# Shaping a minibinder against an FrmR-family regulator

The starting design, a 90-residue minibinder, lays two helices against an FrmR-family DNA-binding transcriptional regulator from Eubacteriales.

Target: MGGLYMNEVHKHNHENTKAVINRLSRAIGHLESVKKMVEDGRDCSEVLIQIAAVKSAVNNIGKIILQDHINNCVVNAVETGDKKVIEDLNKAIEQFIK

Starting design: HNLTAKEIRELIPLLELAHYKLVNHFYKFAARIKKYEKEAGEAEDPEAEEAEVKENKDDREFAARLIPLIEKRLAVLRRKLAVQEAIEAQ

In silico complex, binder last:
């Protein structure tokens, strides 16, 4: 879309950020469809199947973010000595890797 | 050179914990896959069992991708610690 692309884009995660946003947009759209299913009185088992699919999609988005976070924050924390970043990483691992 | 030996010593256990959690999860998913595959031939719903196996394989692979990232940084920190301790002992 934006035709012009800088050769020196130093944000290593710009494509991953775009992928995350696209996946979020799809999850939002999917969840809006599920809301309409509830409004239309669709069967509860059908709605629950779709809720499970949205839950799985959102969890996978969290894993992508966590992987990017590890790539960037662990390198920076090692260089700066920032223990808090690594402590937060350990909490994030427990949230999204079960 | 920017970090003291004390600062490096404090970082290493935190990364070792992340490594331990990821390795533990990797083996947990591997064990679930083995169990599902051994028992799947008797499943009443083969599609549900295949979905469970695939989900655990995806999760195992995700953990496997993260483990080397942490190991690489631990190796860097351990080397830096040895150098920094030698400098500070002088």
């Amino acid at each position: 879309m934006g035709g012009l692309y800088m050769n020196e884009v130093h944000k290593h995660n710009h494509e991953n950020t775009k992928a995350v946003i696209n996946r979020l947009s799809r999850a939002i759209g999917h969840l809006e469809s599920v809301k309409k299913m509830v409004e239309d009185g669709r069967d509860c088992s059908e709605v629950l199947i779709q809720i499970a699919a949205v839950k799985s999609a959102v969890n996978n988005i969290g894993k992508i973010i966590l992987q990017d976070h590890i790539n960037n924050c662990v390198v920076n924390a090692v260089e700066t000595g920032d223990k808090k970043v690594i402590e937060d990483l350990n909490k994030a691992i427990e949230q999204f890797i079960k | 050179h920017n970090l003291t030996a004390k600062e490096i010593r404090e970082l290493i256990p935190l990364l070792e914990l992340a490594h331990y959690k990821l390795v533990n999860h990797f083996y947990k998913f591997a064990a679930r896959i083995k169990k599902y595959e051994k028992e799947a031939g008797e499943a009443e719903d083969p599609e549900a069992e295949e979905a469970e196996v695939k989900e655990n394989k995806d999760d195992r692979e995700f953990a496997a991708r993260l483990i080397p990232l942490i190991e690489k940084r631990l190796a860097v920190l351990r080397r830096k610690l040895a150098v920094q301790e030698a400098i500070e002992a002088q």

Binder helix 1 runs along the target from Gly81 to Lys98, while helix 2 covers the target's Lys63 to Val78. All structures and effects here are a model's predictions, plausible but untested. Each variant makes replacements in the binder and is compared with the incumbent, the best design so far.

## 1. Leu3Ile

Problem: Binder Leu3, in the opening loop, rests on the target's Thr80 and Gly81. What does Leu3Ile do?

Solution: The variant is predicted to bind more tightly and becomes the incumbent. Ile3 shifts to target Val78, probably a better hydrophobic partner.

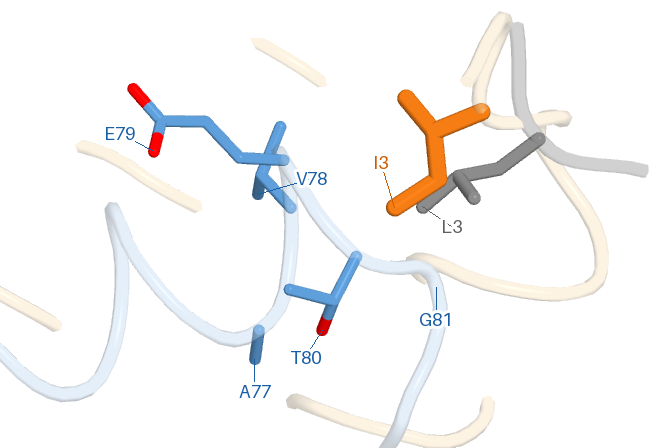
Leu3Ile near target Val78, Thr80 and Gly81, with the old side chain gray, the new one orange and the target blue. In every panel, a dashed line is a polar contact in that particular model; only those that persist from model to model count as bonds in the text.

## 2. Ile3Leu, Ala30Ser, Glu47Ser, Arg73Gln

Problem: Ile3 touches target Val78. Arg73, on helix 2, meets target Val74 and hydrogen-bonds to Asn71's backbone. Ala30 and Glu47 make no lasting contact. How do these replacements fare?

Solution: They are inferior by the score and are dropped. Leu3 returns to target Thr80 and Gly81, while Gln73 touches Val74 and Val78 without the hydrogen bond. Undoing the previous gain may explain the loss.

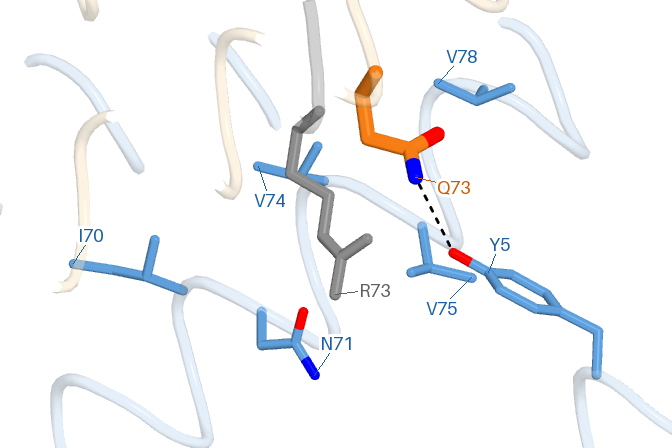
Arg73Gln near target Asn71, Val74 and Val78.

## 3. Phe29Met

Problem: Phe29, on helix 1, lies against the target's terminal Ile97 and Lys98. Can methionine do that job?

Solution: Phe29Met is expected to hurt, so phenylalanine stays. Met29 finds no stable contact, suggesting that the broad ring covers the target's tail better than a flexible chain.

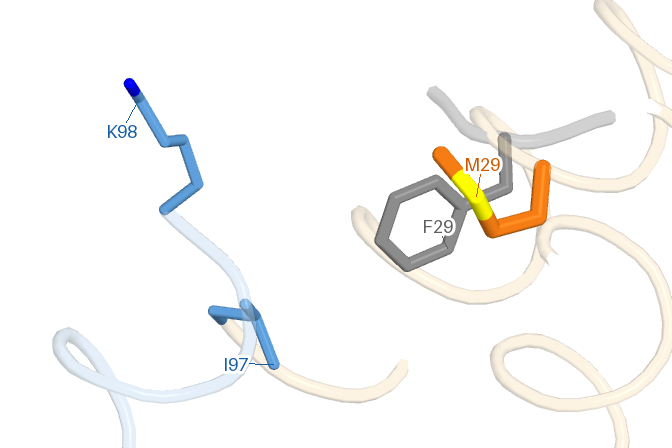
Phe29Met near target Ile97 and Lys98.

## 4. Leu66Phe

Problem: Binder Leu66, on helix 2, nestles against the target's Leu66, Gln67 and Ile70. What happens with Leu66Phe?

Solution: Predicted binding is far weaker, and the incumbent stands. The ring keeps target Gln67 and Ile70 but loses Leu66, and distant Ile3 leaves target Val78. The extra bulk may shift the whole binder.

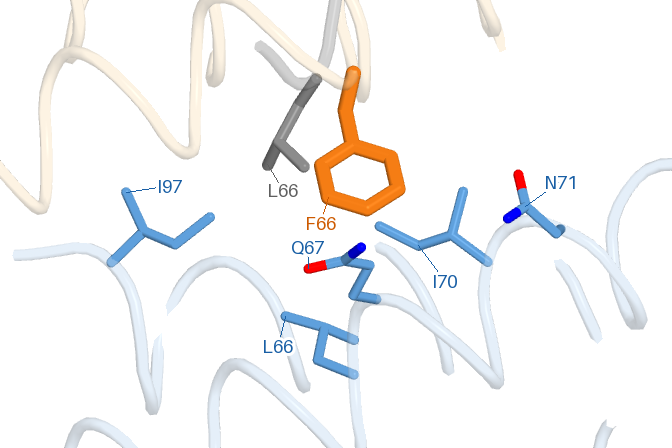
Leu66Phe near target Leu66, Gln67 and Ile70.

## 5. Ile3Val, Leu14Met, Leu15Ile, Arg73Ala

Problem: On helix 1, Leu14 covers target Lys83, Ile86 and Glu87, and Leu15 grazes Ile86 and its neighbors. Ile3 meets target Val78, and Arg73 meets Asn71 and Val74. What do these replacements bring?

Solution: The variant is less likely to bind, by the model, and is discarded. Met14 keeps leucine's partners and Ile15 settles on target Ile86, but Val3 leaves Val78 and Ala73 loses Asn71. Either loss could matter.

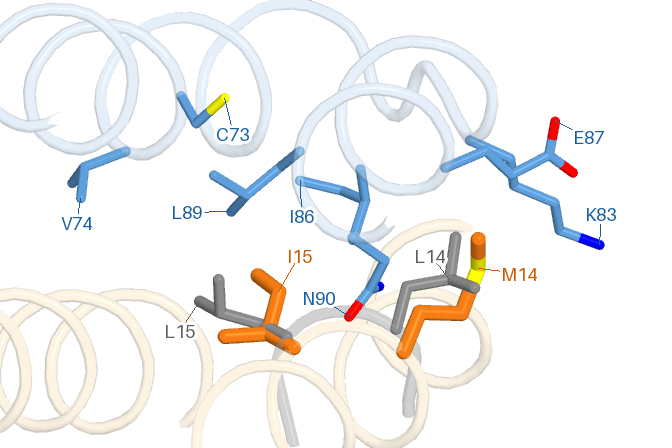
Leu14Met and Leu15Ile near target Lys83, Ile86 and Glu87.

## 6. Leu11Met, Glu44Gly

Problem: Leu11, on helix 1, sits among target Ala77, Lys83 and Ile86, while Glu44 lies in a loop off the interface. How does this pair compare?

Solution: It is superior by the score and is carried forward. Met11 keeps those partners and adds target Gly81, perhaps because an unbranched chain reaches farther. Gly44 makes no contact, though its contribution cannot be separated.

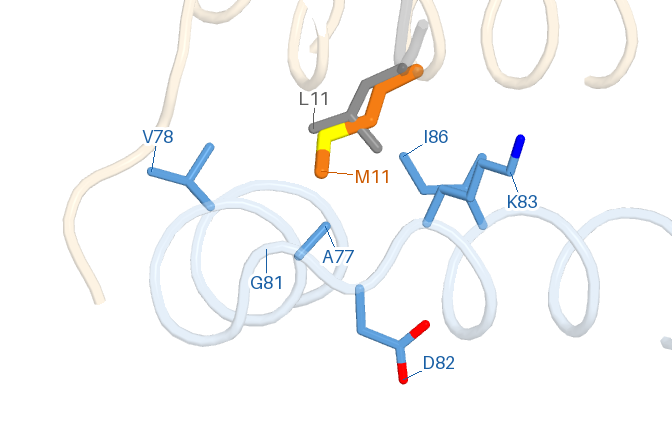
Leu11Met near target Ala77, Gly81, Lys83 and Ile86.

## 7. Ala18Ile, His25Met

Problem: On helix 1, Ala18's backbone hydrogen-bonds to target Asn90, and His25 touches Ile97 and bonds to its backbone. What follows from making both more hydrophobic?

Solution: The pair is expected to hurt badly and is rejected. The model cannot place the binder reliably. Isoleucine may crowd the close approach to target Asn90, though Met25 could share the blame.

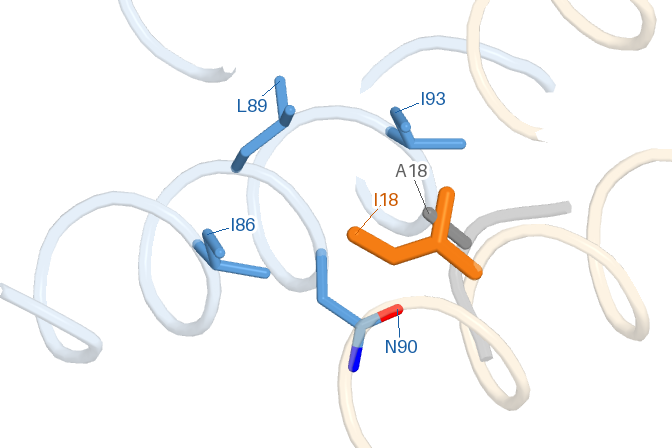
Ala18Ile near target Ile86, Leu89, Asn90 and Ile93.

## 8. Ile3Phe

Problem: Ile3 still leans on target Val78. How does an aromatic ring compare?

Solution: By the model, Ile3Phe is far less likely to bind, so isoleucine remains. No dependable arrangement emerges; perhaps the ring is too bulky here.

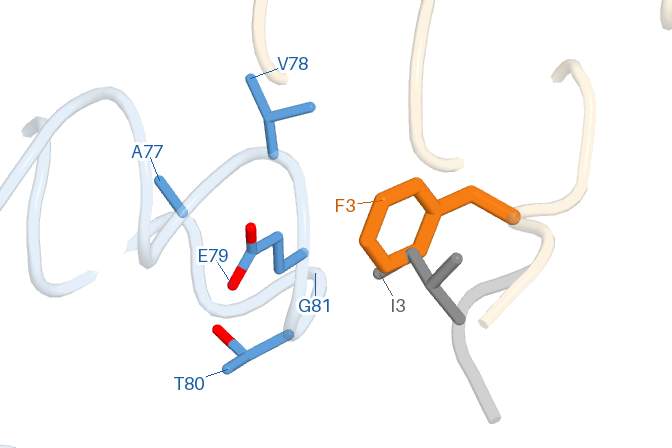
Ile3Phe near target Val78, Thr80 and Gly81.

## 9. Lys21Trp, Asp58Glu, Phe62Ile, Arg73Ala

Problem: Lys21, on helix 1, forms a salt bridge with target Glu94. On helix 2, Asp58 brushes target Lys63, Phe62 spans Lys63, Leu66, Phe96 and Ile97, and Arg73 hydrogen-bonds to Asn71. What do these replacements do?

Solution: The variant is predicted to bind much more weakly and is set aside. Trp21 touches target Glu94 but cannot pair with its charge, Ile62 loses Leu66, Ala73 loses Asn71, and Glu58 only grazes Asn59. The losses probably add up.

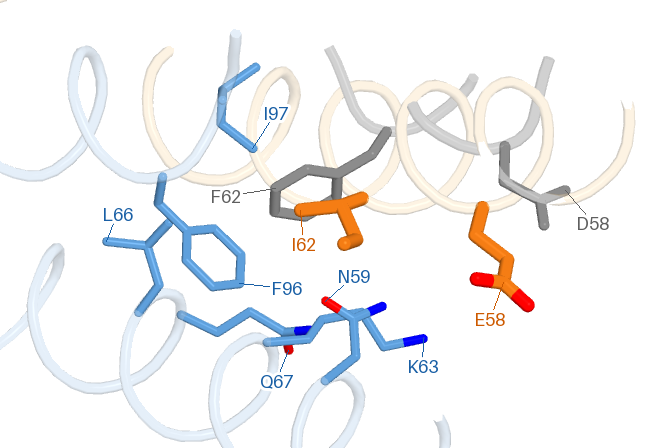
Phe62Ile and Asp58Glu near target Asn59, Lys63, Phe96 and Ile97.

## 10. Leu14Asn, Leu66Phe

Problem: Leu14 covers target Lys83, Ile86 and Glu87, and binder Leu66 meets the target's Leu66, Gln67 and Ile70. How do asparagine and phenylalanine fare?

Solution: Far inferior by the score, they leave the incumbent in place. The binder's position becomes uncertain. Polar asparagine likely suits target Ile86 poorly, but Leu66Phe was already costly alone.

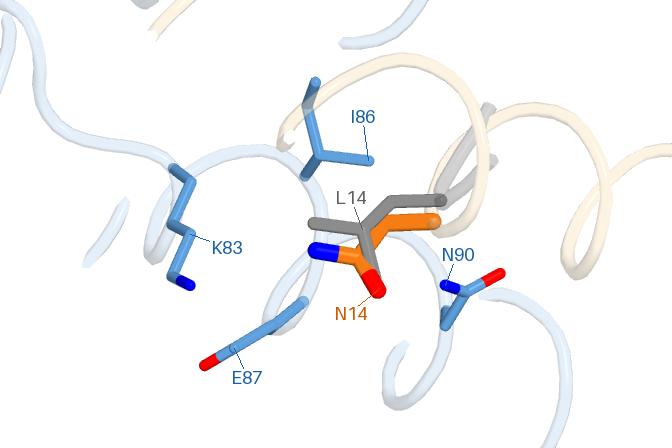
Leu14Asn near target Lys83, Ile86 and Glu87.

## 11. Leu22Val, His25Ser, Arg65Glu, Arg73Gln

Problem: On helix 1, Leu22 touches target Ile93 and His25 bonds to Ile97's backbone. On helix 2, Arg65 skims target Lys63 and Gln67, and Arg73 engages Asn71 and Val74. What is the combined effect?

Solution: Tighter binding is predicted, making this the incumbent. Val22 keeps target Ile93, while Ser25 only brushes Ile97. Glu65 hydrogen-bonds to target Gln67, and Gln73 adds Ile70 and bonds to the backbones of Asn71 and Val74. These polar contacts may help, but no replacement is isolated, and Gln73 also appeared in the unsuccessful variant 2.

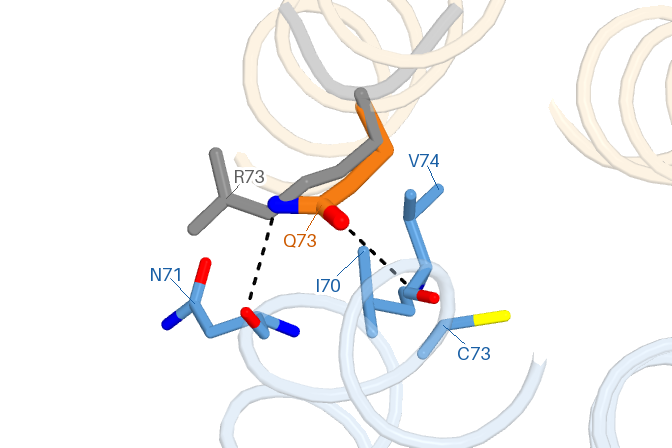
Arg73Gln near target Ile70, Asn71 and Val74.

## 12. Leu14Arg, Ala18His, Ile70Gln, Gln73Val

Problem: Leu14 covers target Ile86, Ala18 adjoins Asn90, and Gln73 bonds to the target's backbone. Binder Ile70, on helix 2, meets the target's own Ile70. How does this set perform?

Solution: It is much less likely to bind, by the model, and is abandoned. No convincing complex forms. Polar groups facing hydrophobic patches, crowding at position 18 and lost hydrogen bonds are all plausible causes.

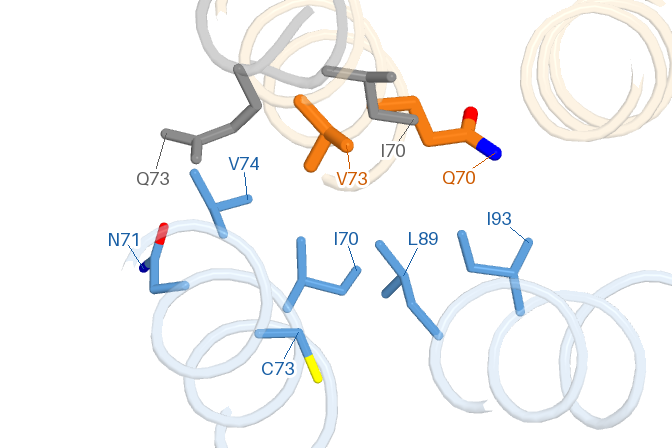
Gln73Val and Ile70Gln near target Ile70, Asn71 and Val74.

## 13. Ile3Val, Glu10Arg, Asp58Pro, Leu77Glu

Problem: Glu10, on helix 1, pairs with target Lys83, and Leu77, on helix 2, touches Val74. Ile3 meets target Val78 and Asp58 skims Lys63. What do these replacements yield?

Solution: They are expected to hurt greatly, and none is kept. With no trustworthy placement, the cause is conjecture: Arg10 may repel target Lys83, Pro58 may disrupt helix 2, and Glu77 brings charge to a hydrophobic contact.

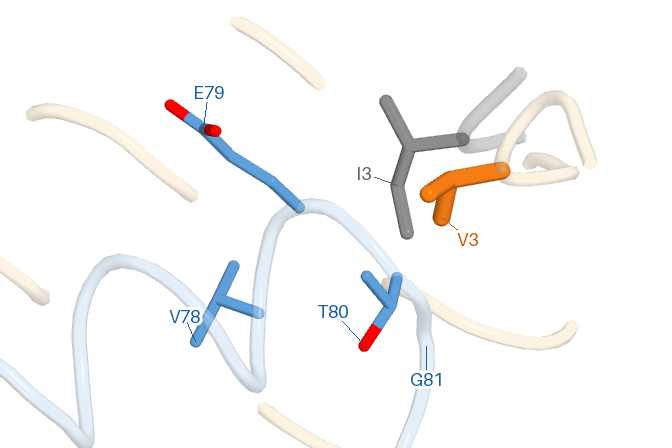
Ile3Val near target Val78, Glu79 and Thr80.

## 14. Ala18Trp, Ser25Tyr

Problem: Ala18 lies close to target Asn90, and Ser25 grazes Ile97. What do aromatic side chains do here?

Solution: The variant is far inferior by the score, and the incumbent holds. Trp18 reaches widely, including target Ile70, Ile86 and Leu89, and Tyr25 meets Ile97. Yet binder Leu14 and Leu17 lose target Asn90, and Val22 loses Ile93, as though tryptophan props the helix away.

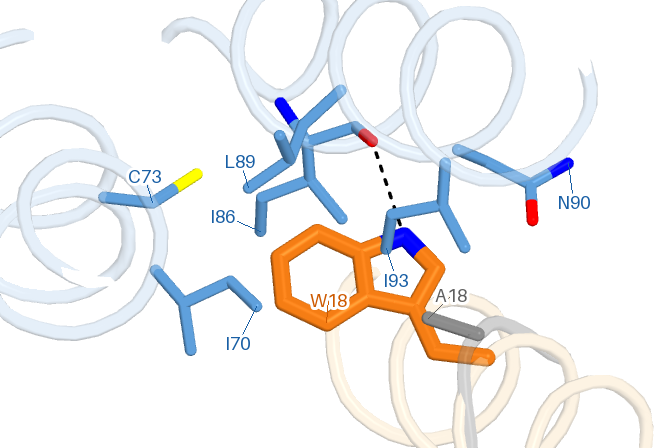
Ala18Trp near target Ile70, Ile86, Leu89 and Asn90.

## 15. Leu15Phe, Leu66Phe

Problem: Leu15 touches target Ile86, and binder Leu66 meets the target's Leu66, Gln67 and Ile70. What if both become phenylalanine?

Solution: Much weaker binding is predicted, so both leucines stay. Phe15 adds target Cys73 and Val74, and Phe66 adds Lys63 and Ile97. However, binder Phe29 loses target Ile97, and Arg32 loses its bond to Lys98. The rings may gain contacts at their neighbors' expense.

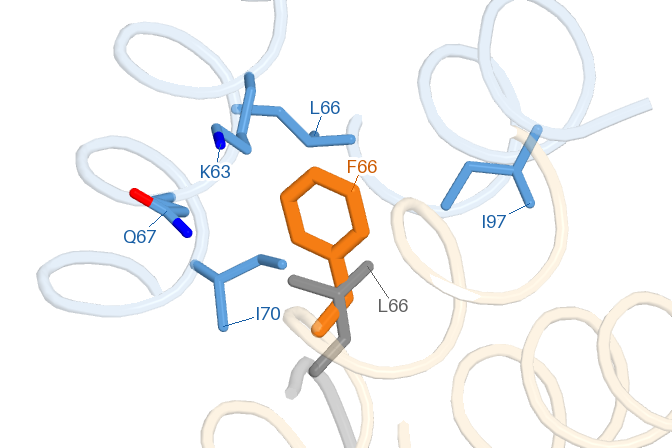
Leu66Phe near target Lys63, Leu66, Ile70 and Ile97.

## 16. Leu15Lys

Problem: Leu15 rests on target Ile86. How does lysine compare?

Solution: Leu15Lys is expected to hurt severely and is not adopted. The model finds no reliable fit, probably because a charge is costly to bury on this hydrophobic surface.

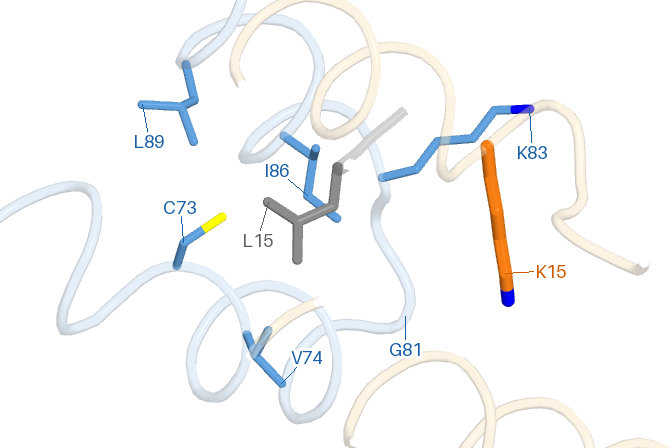
Leu15Lys, overlaid on the earlier design's pose, near target Val74, Ile86 and Leu89.

## What the target wants

Variant 11 is the best overall, far superior to the start by the score and with a confidently modelled interface. It carries Leu3Ile, Leu11Met, Leu22Val, His25Ser, Glu44Gly, Arg65Glu and Arg73Gln.

Final design: HNITAKEIREMIPLLELAHYKVVNSFYKFAARIKKYEKEAGEAGDPEAEEAEVKENKDDREFAAELIPLIEKQLAVLRRKLAVQEAIEAQ

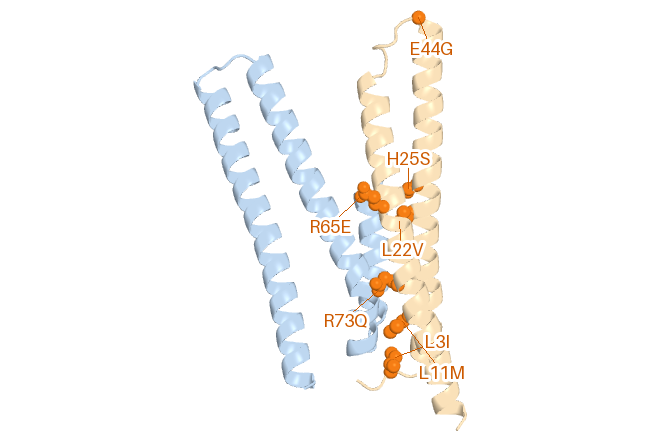
The final complex, with the target pale blue, the binder pale orange and side chains that differ from the start as orange spheres.

The predictions favor medium-sized hydrophobic side chains along the center: Ile3 on target Val78, Met11, Leu14 and Leu15 around target Ile86, and binder Leu66 and Ile70 on the target's Ile70. Rings suit binder positions 29 and 62, near target Ile97.

Polar contacts complete the favored design, though none is tested alone. Binder Glu10 and Lys21 pair with target Lys83 and Glu94, while Glu65 and Gln73 hydrogen-bond to target Gln67 and the backbone around Asn71.

The predictions argue against phenylalanine at binder positions 3 and 66, methionine at 29 and lysine at 15. They also suggest keeping position 18 small, since every variant enlarging it fares much worse, albeit alongside other replacements.